Engineer: The target is a SipL SPOCS domain-containing protein from Clostridia: MLTFMDMAGDPEVFDELVINHNLTIPEEKPVMEKLLGYKIKYKIKKAAVIATPLVENGLPVRKVIIKGDAKITIKYVADVPDQQVHGAHFKAPFSKLIMWPGGPAPETPLCVEVLEEHVQIHMLDSKHLSKVIVIQLNVSVNKKGGDKD

The starting minibinder has 70 residues: SFEAILARAERVLERLEANPNATLRQIRLAKSAIRLIKIFARQANGNLTREEQEQEHPFFDRKLAALEAQ

Predicted structure:
């Protein structure tokens, strides 16, 4: 693990996941005529090392549990006579369990970077959208004393 | 089609697993691509037109091309 500290910028482990459940405009909002755009922000709620009884190549096999939310804001033209622009907000939870052969002990503080790789959001009808979001989760050990600057 | 993209991704993984110089990251990316393609194919079934499904293909083409260029 110490040799990987010299390769700053590369994650120690990673995985990719898709967030793909449909979105429904809330009942209290007008239905859509046209999707104008979207923004997505990501929040990591949990990142923790889990011990396992597994050993591979003489090293303990750890797992990392990551939980977070994709916070999605859409902007649309409402299907009403004055064609007002409206916004809708959604929270799409995600979680991932990542195998980390040779990973650190439990309680080790972690850093998680979220890279947005792909997004498509389509109207299915005036009230429903499909979404496909692909993110990469990049996990590293939170370096002691090295990143305070 | 997703079937063609999946077959391509499986060939990439096979090539990487046979290559003694392939990195763990390359192999994980190929396995991840296969998983993502299967998820996309399942989601598209019954929910999207063929044209809408084809809008996802460039993403996978780019991912696989990067692995093939090793």

Where do they meet?

Analyst: Binder helices 2 and 3 lie against target strands carrying hydrophobic Phe14, Val18, Val132 and Val134, acidic Asp15, Glu16 and Glu117, and polar His118 and Gln120. All structures and binding effects here are computed, not measured.

Engineer: The first round is p.Ser32Arg, in helix 2, where serine hydrogen-bonds to target Glu16. Would the binder hold on more firmly?

Analyst: No, far less firmly, by prediction. No reliable pose emerges. Arginine could complement the acid, but probably lacks room. The starting design remains the running best.

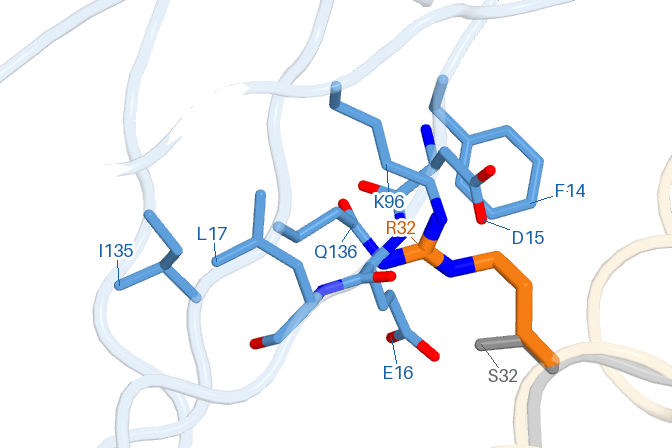
Mutation p.Ser32Arg overlaid on the earlier pose, old side chain gray and new orange, with target Phe14, Asp15 and Glu16 in blue. Only one of the repeated predictions is pictured each time, with dashes for its possible hydrogen bonds; the description keeps to bonds found in a majority of the models.

Engineer: Binder Arg28, in helix 2, touches target Phe14 and hydrogen-bonds to the Met99 backbone. What does p.Arg28Gln do?

Analyst: It strengthens predicted binding and is kept. Glutamine still rests on Phe14 without the backbone bond, while binder Arg25 gains a hydrogen bond to target Gln136, which may more than compensate.

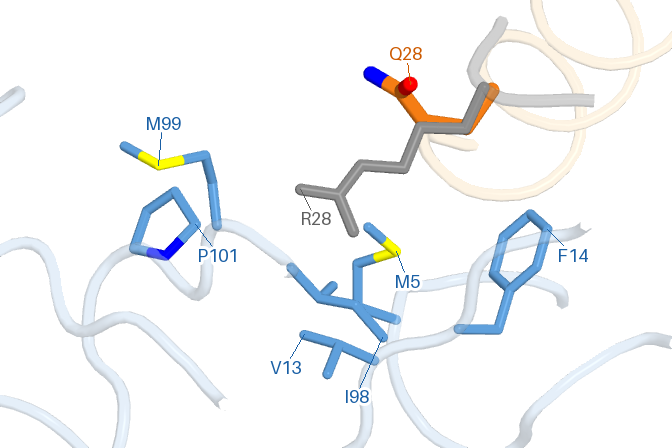
Mutation p.Arg28Gln with target Phe14 and Met99.

Engineer: In helix 2, Arg25 meets target Phe14 and Gln136, and Ile39 meets target Val18. Do p.Arg25Pro and p.Ile39Val together damage the interface?

Analyst: Yes, predicted binding suffers greatly, so both are dropped. Proline keeps the Phe14 contact but loses the Gln136 bond, and valine touches target Val18 and Asn20. Binder Gln28 leaves Phe14, and binder Arg35 and Leu36 lose target Glu16. Proline may distort the helix, though neither mutation is isolated.

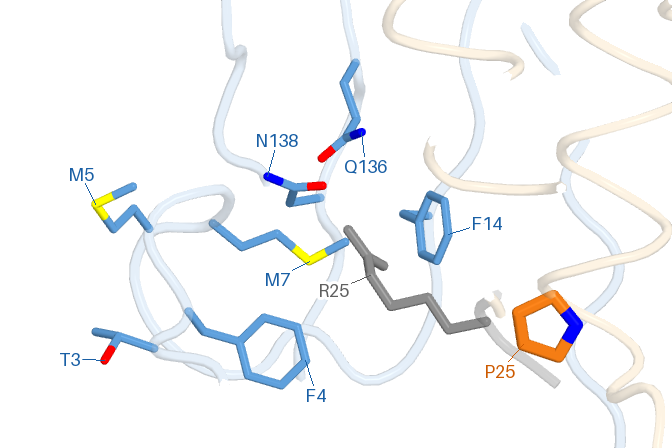
Mutation p.Arg25Pro with target Phe14, Gln136 and Asn138.

Engineer: Leu36, in helix 2, lies against target Glu16. Would p.Leu36Phe give a firmer hold?

Analyst: No, a far weaker one is predicted, so leucine stays. The binder has no convincing placement, perhaps because the rigid ring is hard to accommodate against the strands.

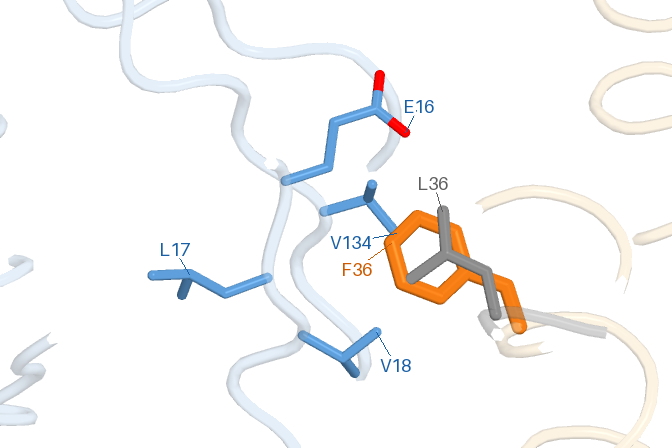
Mutation p.Leu36Phe with target Glu16, Leu17, Val18 and Val134.

Engineer: Glu56, in helix 3, touches target His118 and Gln120. What does p.Glu56His do?

Analyst: It improves modelled binding and joins the running best. Histidine hydrogen-bonds to His118 and contacts target Gln120 and Val132. Its ring plausibly suits this partly polar, partly hydrophobic patch, and shedding a negative charge may help on an acidic site.

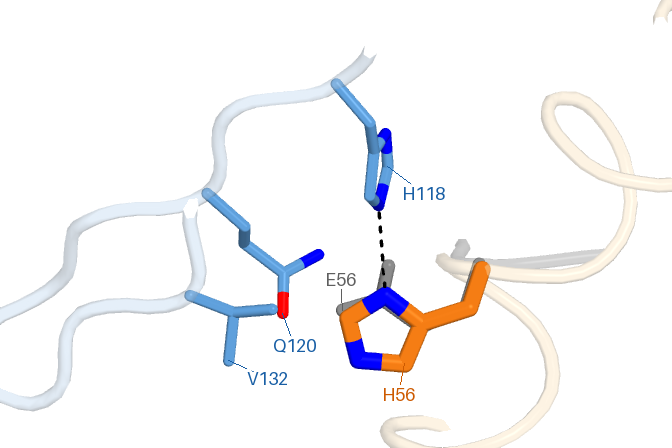
Mutation p.Glu56His with target His118, Gln120 and Val132.

Engineer: In helix 2, Leu29 touches target Phe14. Binder Arg35 forms a salt bridge with target Asp15 and bonds to the Glu16 backbone, near the target's positive Lys96. Does combining p.Leu29Val and p.Arg35Asn harm binding?

Analyst: Yes, severely in the prediction, and neither is kept. Valine still reaches Phe14, but asparagine finds no lasting partner, and binder Arg25 loses target Gln136. Arg35's bonds probably outweigh any repulsion from Lys96, although valine may share the blame.

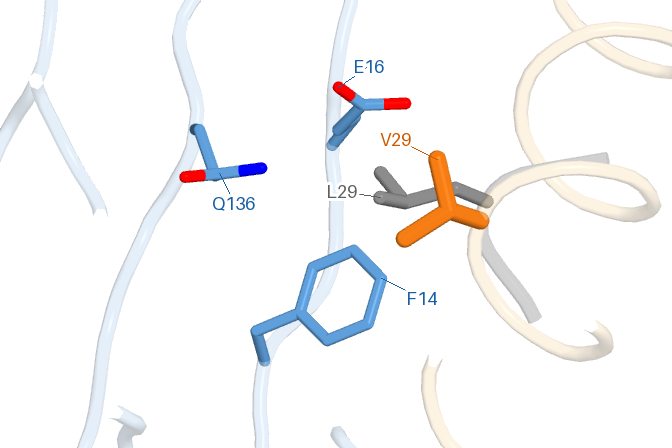
Mutation p.Leu29Val with target Phe14, Glu16 and Gln136.

Engineer: Phe59, in helix 3, sits against target Glu117, His118 and Val134. Would p.Phe59Ser tighten the hold?

Analyst: No, the computed hold is much looser, so phenylalanine stays. Serine makes no stable contact, the binder shifts, and its Arg25 and Leu29 leave target Phe14. The ring appears to help position the whole binder.

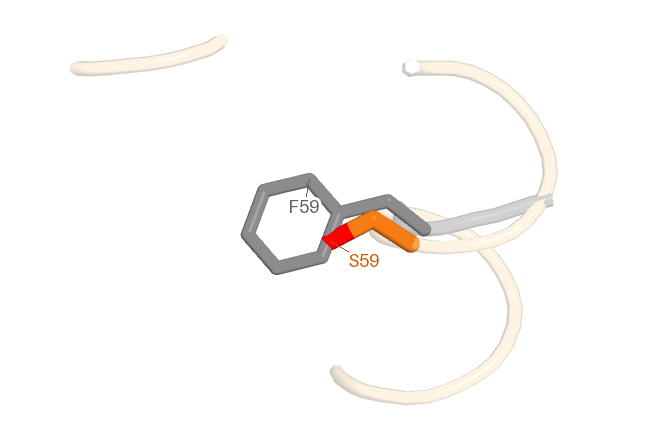
Mutation p.Phe59Ser, with the old binder overlaid on the new pose.

Engineer: Lys63, in helix 3, forms salt bridges with target Glu16 and Glu117. What does p.Lys63Arg do?

Analyst: It weakens predicted binding and is set aside. Both bridges persist, so the local contacts don't explain the loss. Binder Arg25 does trade target Phe14 for Asp10 and Pro11, which might contribute.

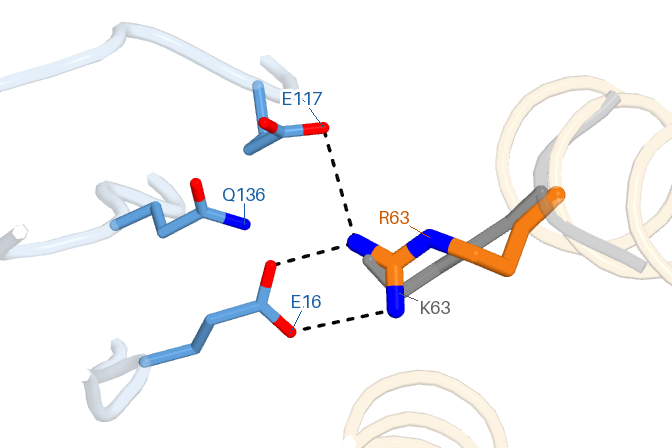
Mutation p.Lys63Arg with target Glu16, Glu117 and Gln136.

Engineer: Binder Leu36 touches target Glu16, and binder Phe59 touches target Glu117, His118 and Val134. Does pairing p.Leu36Phe with p.Phe59Leu damage the interface?

Analyst: Yes, binding is expected to suffer badly, and the running best stands. No dependable pose is found. Since p.Leu36Phe alone does similar harm earlier, this round says little about leucine at 59.

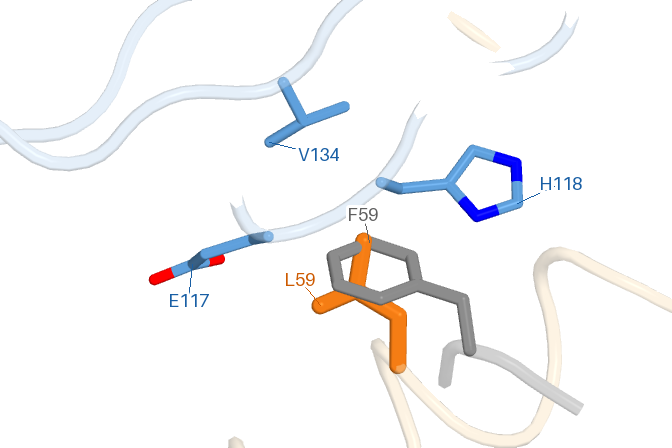
Mutation p.Phe59Leu with target Glu117, His118 and Val134.

Engineer: Gln43, in helix 2, only grazes target Asn20, and Pro58, in helix 3, has no consistent target contact. Would p.Gln43Leu with p.Pro58Gly hold more firmly?

Analyst: Yes, by prediction, and both carry forward. Leucine rests on target Val132, while glycine has no steady partner. Binder Glu52 gains hydrogen bonds to target His122 and, through backbone, Gln120. Leucine may extend the hydrophobic contact, and removing proline may let helix 3 settle, but their contributions can't be separated.

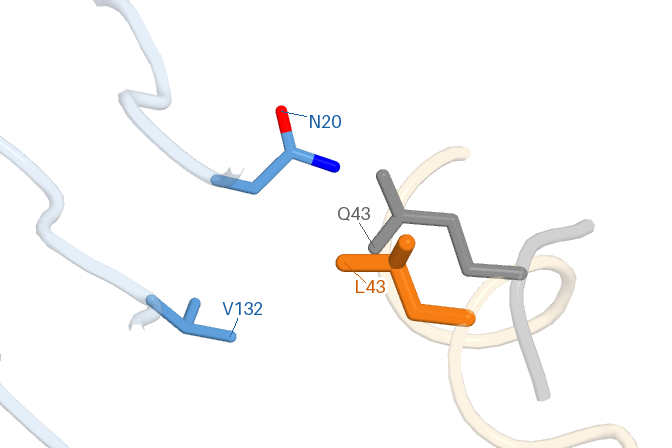
Mutation p.Gln43Leu with target Asn20 and Val132.

Engineer: In this running best, Leu36 still touches target Glu16. What does p.Leu36Phe do here?

Analyst: It weakens modelled binding and is not kept. The ring now finds a place against target Glu16, Leu17, Val18 and Val134, but binder Glu52 loses its bond to target His122. Fitting the ring in may strain the interface elsewhere.

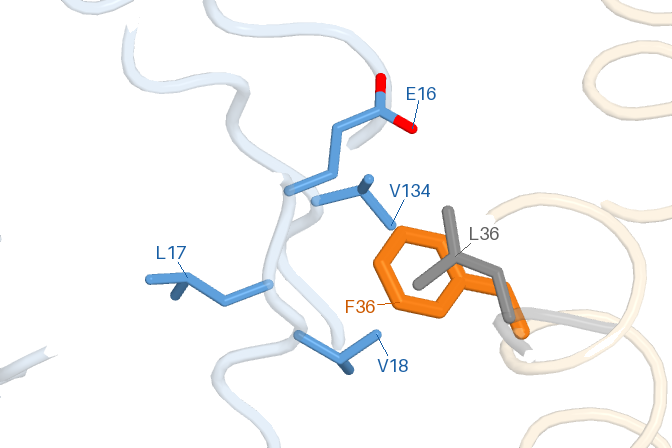
Mutation p.Leu36Phe with target Glu16, Leu17, Val18 and Val134.

Engineer: Does p.Phe59Gln, replacing the ring against target Glu117, His118 and Val134, hurt the interface?

Analyst: Yes, predicted binding falls sharply, so phenylalanine stays. Glutamine finds no lasting contact, the pose moves, and binder Arg25 loses target Phe14, Gln136 and Asn138. As with serine, a polar side chain seems unable to replace the broad hydrophobic ring.

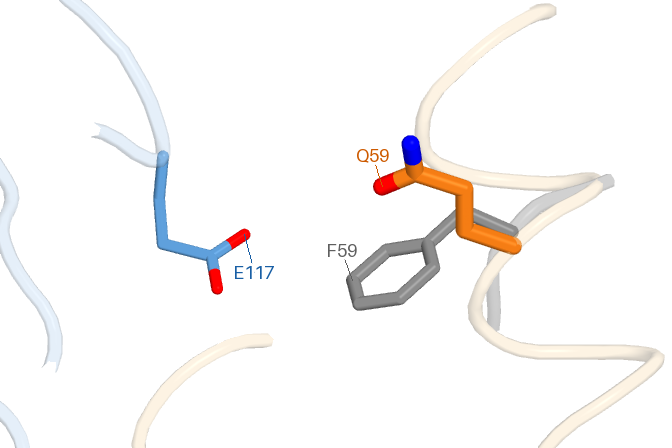
Mutation p.Phe59Gln with target Glu117, the old binder overlaid on the new pose.

Engineer: Would p.Leu36Met, changing the leucine against target Glu16, give a firmer hold?

Analyst: No, the predicted hold is about the same, and leucine remains. Methionine reaches target Glu16, Val18 and Val134, while binder Arg25 loses its bond to target Asn138. A flexible chain probably fits more easily than a ring, without bringing a net gain.

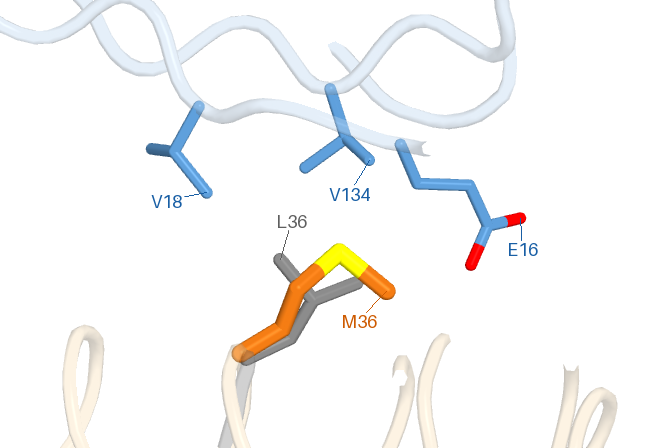
Mutation p.Leu36Met with target Glu16, Val18 and Val134.

Engineer: Leu24, in helix 2, has no regular contact with the target. What does p.Leu24Lys do?

Analyst: Nothing notable; computed binding holds steady, and the running best is unchanged. Lysine doesn't engage the target either, which probably explains the tolerance.

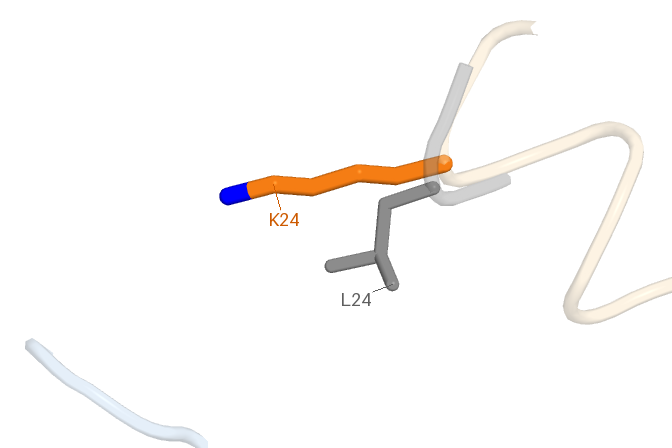
Mutation p.Leu24Lys in close-up.

Engineer: Binder Ser32 still hydrogen-bonds to target Glu16. Does p.Ser32Arg damage the present interface?

Analyst: Yes, heavily by prediction, so serine stays. Again there is no trustworthy pose, suggesting that the intervening mutations make no room for arginine.

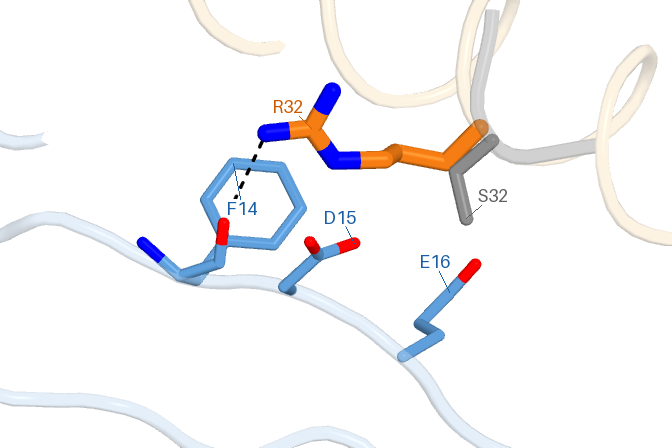
Mutation p.Ser32Arg with target Phe14, Asp15 and Glu16.

Engineer: Glu52, in helix 3, touches and bonds to target Gln120 and His122. Would p.Glu52Ile, together with p.Ser32Arg at the serine bonded to target Glu16, hold more firmly?

Analyst: No, far less firmly in the model, and both are discarded. No credible pose appears. Isoleucine cannot make side-chain hydrogen bonds, but arginine alone already has this effect, so isoleucine's share is unknown.

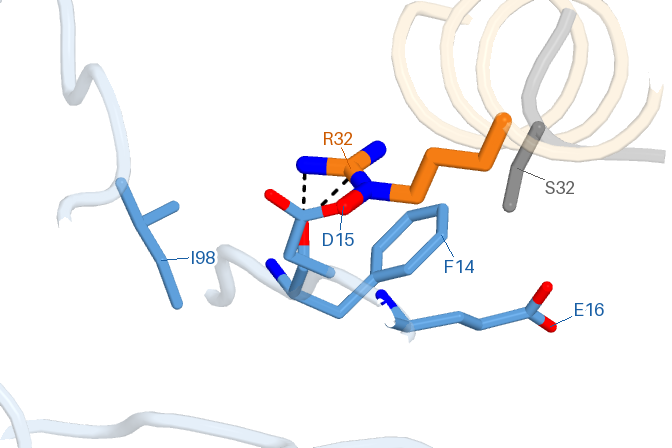
Mutation p.Ser32Arg with target Phe14, Asp15, Glu16 and Ile98.

Engineer: Which design is best overall?

Analyst: The one carrying p.Arg28Gln, p.Gln43Leu, p.Glu56His and p.Pro58Gly. It is predicted to bind far better than the start, with a confidently modelled interface: SFEAILARAERVLERLEANPNATLRQIQLAKSAIRLIKIFARLANGNLTREEQEQHHGFFDRKLAALEAQ

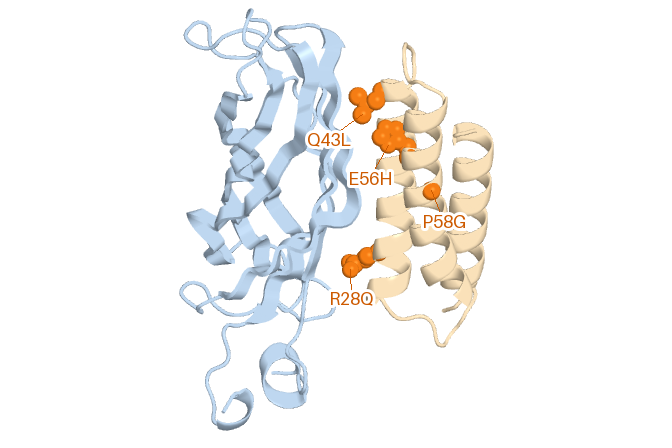
The final complex, target pale blue and binder pale orange, with side chains that differ from the start as orange spheres.

Engineer: What does this target want from a binder?

Analyst: The predictions favor hydrophobic cover for the target's valines: binder Ile39 on Val18, Phe40 and Leu43 on Val132, and Phe40 and Phe59 on Val134. Binder Arg25, Gln28 and Leu29 gather around target Phe14, with Arg25 also bonding to target Gln136 and Asn138.

For the target's acids, they favor binder Arg35 at Asp15, a small Ser32 bonding to Glu16, and Lys63 bridging Glu16 and Glu117. Binder Glu52, Gln55 and His56 supply hydrogen bonds along the target's His118, Gln120 and His122. Binder position 36 suits leucine or methionine.

They disfavor arginine at binder positions 32 and 63, despite the neighboring acids, as well as phenylalanine at 36 and serine or glutamine at 59. Proline at 25 and asparagine at 35 are suspect too, though each appears only alongside another mutation.